A phenylalanine in a helical stretch, with an aspartate beside it, marks the binding site on a DUF1488 domain-containing protein from an unclassified Variovorax. Neighbouring strands add largely hydrophobic surface. The binder is a 65-residue helical miniprotein. All structures and effects described here come from computation, and none has been confirmed by experiment.

Target sequence: MTSDAIYCFDRASVLFSIYPDGLTGRRVIAEISEDALRDLFGATGGGDSLVQACREHFGVIEQTALHHHRRDPTRPVALVTDDFSVSAVVSEA

Starting binder: MIIEKIRELIKDASPEIREEALRYAEEMLRLFGIDPYGDAYDAYSRRVIRMVERNALAFVREKSQ

This is the structural model for those sequences.
Amino acid sequence: MTSDAIYCFDRASVLFSIYPDGLTGRRVIAEISEDALRDLFGATGGGDSLVQACREHFGVIEQTALHHHRRDPTRPVALVTDDFSVSAVVSEA
Amino acid sequence: MIIEKIRELIKDASPEIREEALRYAEEMLRLFGIDPYGDAYDAYSRRVIRMVERNALAFVREKSQ
């Protein structure tokens, strides 16, 4: 499935969908900060670059978002740099 | 229509920037499950629409610099 990612100026983040119950199940909106995308995933510019970085690294971003959602389904998923291990990010690169 | 209200909000931007901002707004509405060409009256939809309006204005400001 192609990721549906969009830059949100209000939150300085890229918004994207995750499907905890599979693609026929409920959709949960998650976000990843622009700082995390720049720090860890190679984003070098504005919104288009941030969205592209999210798409290129969606595997690790999605799995991290799913982990956070499954741990606490009552809280919004808002990923920041500290939510990622250095080893996981390096192996994705 | 929700999208027409957003069009009015950004009417002072150049035609090219308005069309880009409207496509951006449509994508954001659809991400949150709202039909841009419909009408939504529930509290959730109104909250999302206000967020989209703010982001459409921010988009216009960024593109107009």

The binder's second helix initially covers the strands. Its Tyr24 lies against target Ile6 and Phe9 and hydrogen-bonds to the Tyr7 backbone, its Met28 meets Ile6 and Cys8, and its Leu31 and Phe32 cover Leu15 and Ile29. On the third helix, Arg54 and Asn55 engage target Asp10, while Ala58, Phe59 and Glu62 surround target Phe9. Each variant is built from, and compared with, the best design so far, called the incumbent.

The first variant, E27P with M51R, produces much weaker predicted binding. Binder Glu27 and Met51 only graze target Ile6 and Asp10, respectively, in the incumbent, and the variant cannot be placed reliably. Proline may disrupt the second helix, since it lacks a backbone amide hydrogen, but its effect cannot be separated from that of the arginine.

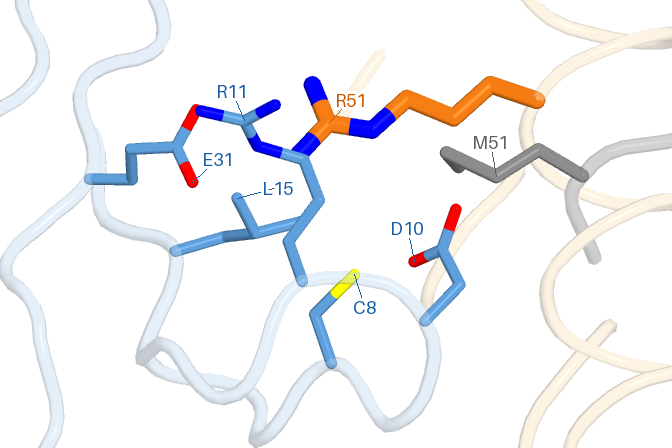
M51R is shown near target Cys8, Asp10 and Arg11, with the old side chain gray, the new one orange and target residues blue. Only one of the repeated predictions is pictured each time, with dashes for its possible hydrogen bonds; the description keeps to bonds found in a majority of the models.

The modelled interaction of the R30I and R54N variant loses strength against the incumbent. Binder position 30 remains at the fringe of target Arg27 with either side chain. Binder Arg54, however, forms a salt bridge with target Asp10 that the shorter, neutral asparagine cannot reproduce, and this is the likelier source of the loss.

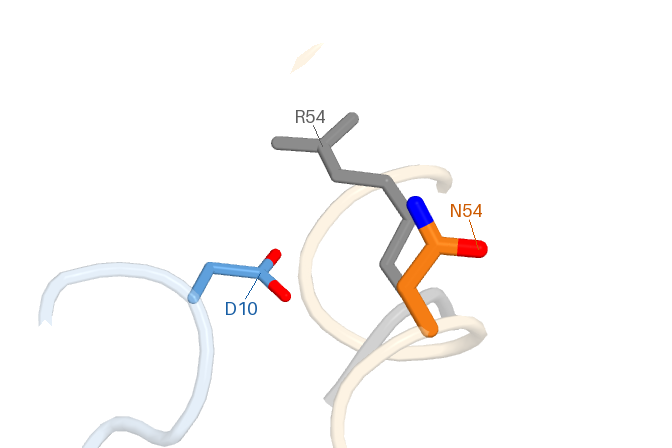
R54N is shown with target Asp10.

Introduced together, L31N and N55H severely compromise predicted affinity. In the incumbent, binder Leu31 covers target Leu15 and Ile29, and binder Asn55 hydrogen-bonds to the Phe9 and Asp10 backbone and the Asp10 side chain. The variant has no dependable modelled position. A polar amide on hydrophobic surface and a ring in a close-fitting polar site are both plausible liabilities.

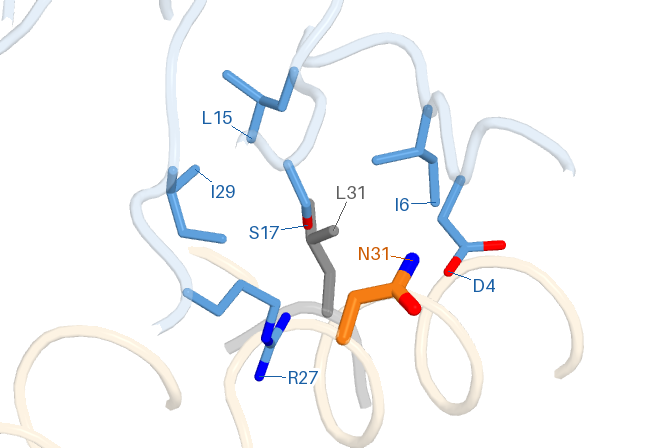
L31N, laid onto the earlier design's pose, is shown with target Ile6, Leu15 and Ile29.

Pairing E27R with F32L produces tighter predicted binding. Where the glutamate hardly reached target Ile6, the binder's new Arg27 rests against it and hydrogen-bonds to the Ala5 backbone, although it also approaches the like-charged target Arg55. Binder Leu32 largely gives up the phenylalanine's contact with target Leu15 and Ile29. The contacts therefore point to the arginine, though neither change is tested alone. Both enter the incumbent.

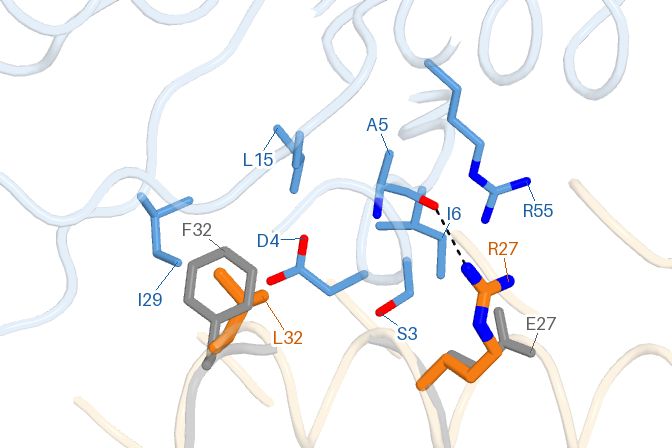
E27R and F32L are shown with target Ala5, Ile6, Leu15, Ile29 and Arg55.

The Y24F and R54N variant is computed to bind far less strongly than the incumbent. Binder Phe24 still meets target Ile6 and Phe9 but, lacking a hydroxyl, loses the hydrogen bond to the Tyr7 backbone. Binder Asn54 again forfeits the Asp10 salt bridge. Losing polar anchors on both helices probably outweighs any relief from binder Arg27 no longer lying near target Arg55.

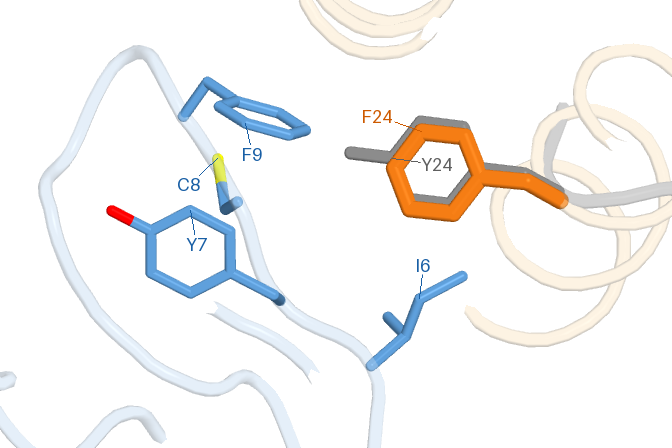
Y24F is shown with target Ile6, Tyr7, Cys8 and Phe9.

With R27M and N55K in the binder, expected affinity falls sharply. The model finds no trustworthy arrangement, so the new contacts are unknown. Methionine cannot donate the hydrogen bond that binder Arg27 makes to target Ala5, and lysine is probably too long to replace binder Asn55 against the backbone of target Phe9 and Asp10.

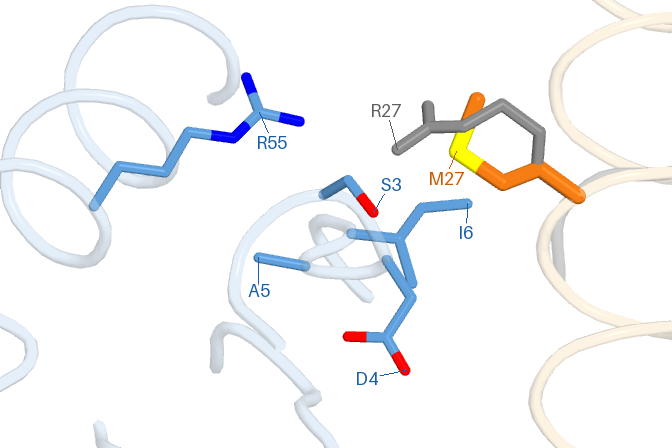
R27M, laid onto the earlier design's pose, is shown with target Ala5, Ile6 and Arg55.

L31F with I34V yields tighter binding in the model. Binder Phe31 retains the leucine's contacts with target Asp4, Leu15 and Ile29 and its backbone hydrogen bond to target Arg27, and extends to Ile6 and Phe16. Position 34, in a binder loop, makes no lasting target contact before or after. Fuller coverage of the strands by the ring is the likely explanation, and both changes are carried forward.

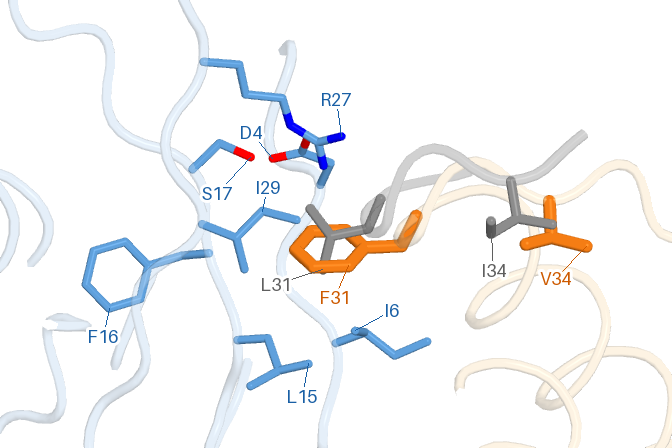
L31F and I34V are shown with target Asp4, Ile6, Leu15, Phe16 and Ile29.

The predicted interaction of the N55V and F59V variant is much weaker than the incumbent's. Binder Val55 touches target Asp10 but has no amide to hydrogen-bond with the Phe9 and Asp10 backbone. Binder Val59 scarcely reaches target Phe9, which the larger ring contacted well. A new contact between binder Leu32 and target Ile29 apparently does little to compensate.

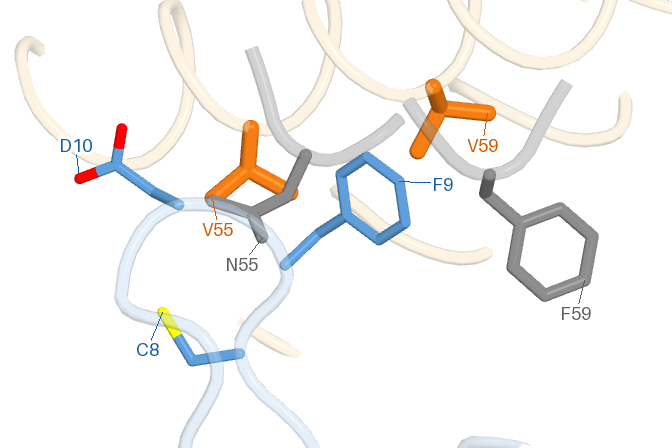
N55V and F59V are shown with target Cys8, Phe9 and Asp10.

Introducing F31Y and N55S leaves predicted affinity essentially conserved. Binder Tyr31 loses contact with target Phe16 but adds hydrogen bonds to the Asp4 backbone and to Ser17. Binder Ser55 keeps the bond to the Asp10 backbone and drops that to Phe9, which binder Tyr24 now supplies. Binder Leu32 also settles against target Leu15 and Ile29. Gains and losses may cancel, and the incumbent is retained.

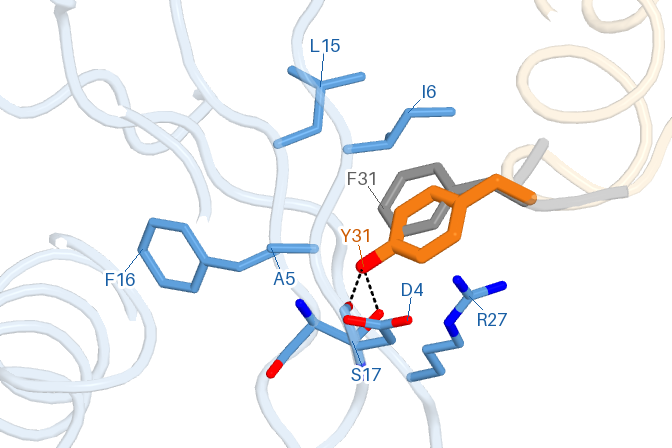
F31Y is shown with target Asp4, Leu15, Phe16 and Ser17.

Combining M28R with R54Y produces far weaker computed binding. No reliable complex emerges, so any explanation rests on the incumbent's contacts. Arginine would bring a charge to the nonpolar patch that binder Met28 covers at target Ile6 and Cys8, while tyrosine would remove the charge that binder Arg54 offers Asp10.

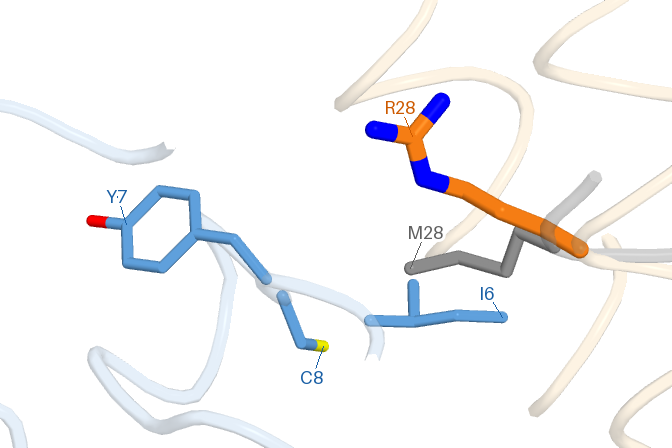
M28R is shown with target Ile6, Tyr7 and Cys8.

The M28W and N55Y variant loses much of the incumbent's modelled strength. Binder Trp28 preserves contact with target Ile6 and Cys8 and adds Leu15. Binder Tyr55, however, merely rests against target Asp10, without the asparagine's hydrogen bonds to the target backbone. That loss is the more visible defect, although the tryptophan's bulk may also contribute.

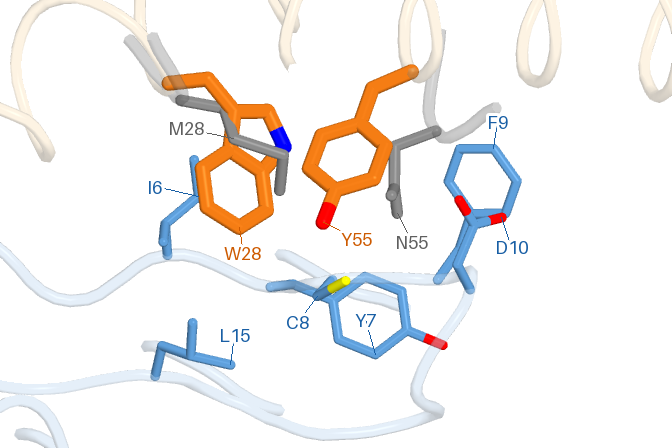
M28W and N55Y are shown with target Ile6, Cys8, Phe9, Asp10 and Leu15.

Placed in the binder, Y24D and F31M greatly reduce expected affinity. The short, charged Asp24 only brushes target Ile6 and Tyr7, losing both the Phe9 contact and the Tyr7 hydrogen bond. Binder Met31 no longer reaches target Phe16 or Ile29. Although binder Met51 gains contact with target Cys8 and Asp10, this seems a poor exchange for the aromatic rings.

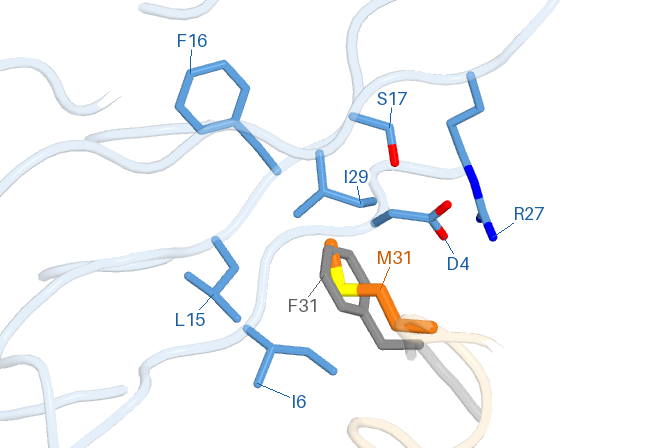
F31M is shown with target Ile6, Leu15, Phe16 and Ile29.

R27W with M28L results in weaker predicted binding. Binder Trp27 stays against target Ile6 and removes the like-charge pairing with target Arg55, but makes no hydrogen bond to Ala5. Binder Leu28 keeps Ile6 and loses Cys8, suggesting that methionine's longer, unbranched chain spans these target residues better. Either change could account for the decline.

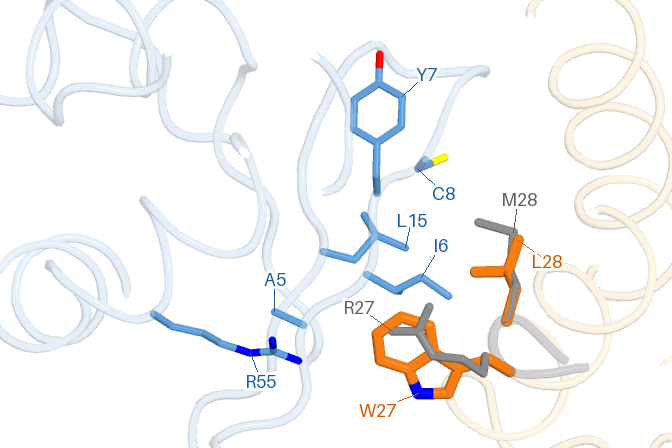
R27W and M28L are shown with target Ala5, Ile6, Cys8 and Arg55.

The computed interaction of the Y24H and R27Y variant falls far below the incumbent's. Binder His24 reproduces the tyrosine's contacts, including the hydrogen bond to target Tyr7. Binder Tyr27 keeps target Ile6 but loses the Ala5 bond, while binder Phe31 and Leu32 gain contact with Ala5 and Ile29, respectively. These modest differences do not explain so large a drop.

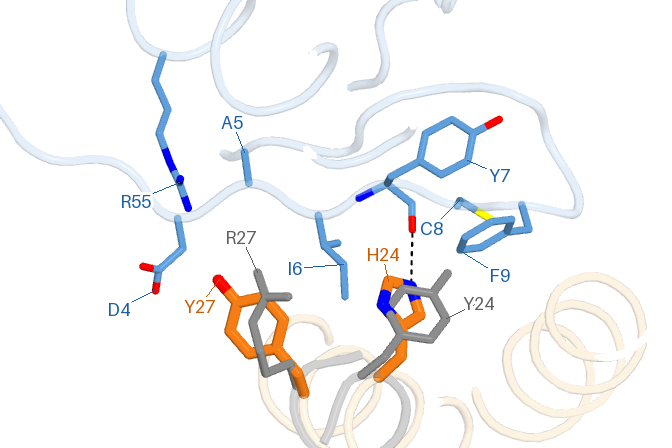
Y24H and R27Y are shown with target Ala5, Ile6, Tyr7 and Phe9.

Introducing L32F and E62D improves predicted affinity. The restored binder Phe32 covers target Leu15 and Ile29, where leucine only skimmed Ile29. Binder Asp62 lies against target Phe9, as the glutamate did. The recovered hydrophobic contact is the more evident cause, suggesting that the earlier gain came despite F32L. Both changes join the incumbent.

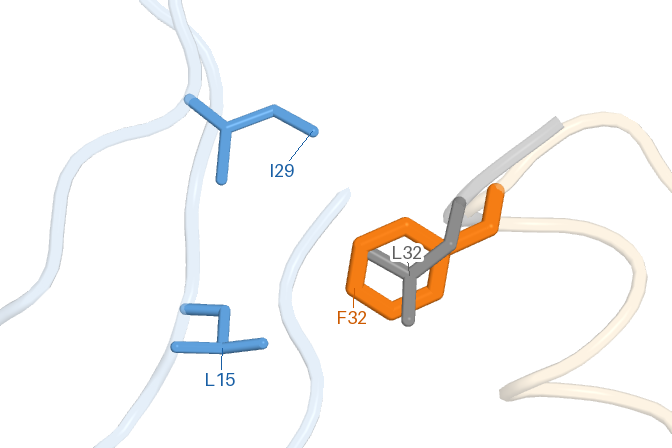
L32F is shown with target Leu15 and Ile29.

F32I with D62E produces much weaker modelled binding. Binder Ile32 loses target Leu15 and only grazes target Arg27 and Ile29, while binder Glu62 maintains contact with Phe9. Because earlier incumbents also carried Glu62, suspicion falls mainly on isoleucine, which lacks the ring's reach and is less suited to a helix.

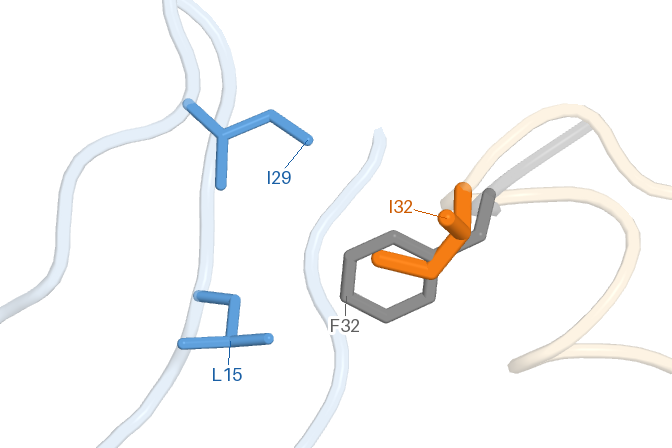
F32I is shown with target Leu15 and Ile29.

The best design overall is the L32F and E62D variant, which differs from the start by E27R, L31F, I34V and E62D. Its interface is modelled with confidence, and its predicted binding is far stronger than that of the starting binder.

Final binder: MIIEKIRELIKDASPEIREEALRYAERMLRFFGVDPYGDAYDAYSRRVIRMVERNALAFVRDKSQ

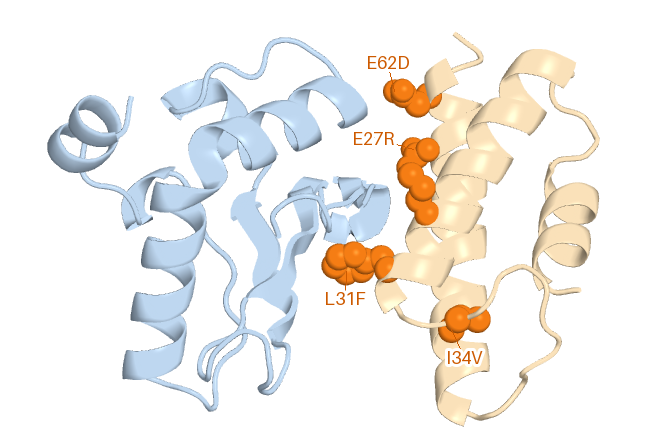
The whole final complex is shown with the target pale blue, the binder pale orange and side chains that differ from the start as orange spheres.

The predictions favor a binder that covers the target's hydrophobic strands and anchors itself to nearby backbone groups, although paired changes leave individual contributions uncertain. On the second helix, they favor phenylalanine at 31 and 32 over target Leu15 and Ile29, with tyrosine a possible alternative at 31. Binder Met28 suits target Ile6 and Cys8, and binder Tyr24 combines ring contact with a hydrogen bond to the Tyr7 backbone. Arginine is the preferred residue at binder position 27, although its target contacts do not persist in the final model.

On the third helix, the predictions favor Arg54 for the salt bridge to target Asp10, a compact hydrogen-bonding residue such as asparagine at 55, and Phe59 against target Phe9, flanked by Ala58 and Asp62. They argue against bulky or nonpolar side chains at 55, loss of the positive charge at 54, replacement of the interface aromatics with smaller residues, charges on the hydrophobic patch, and proline within the second helix.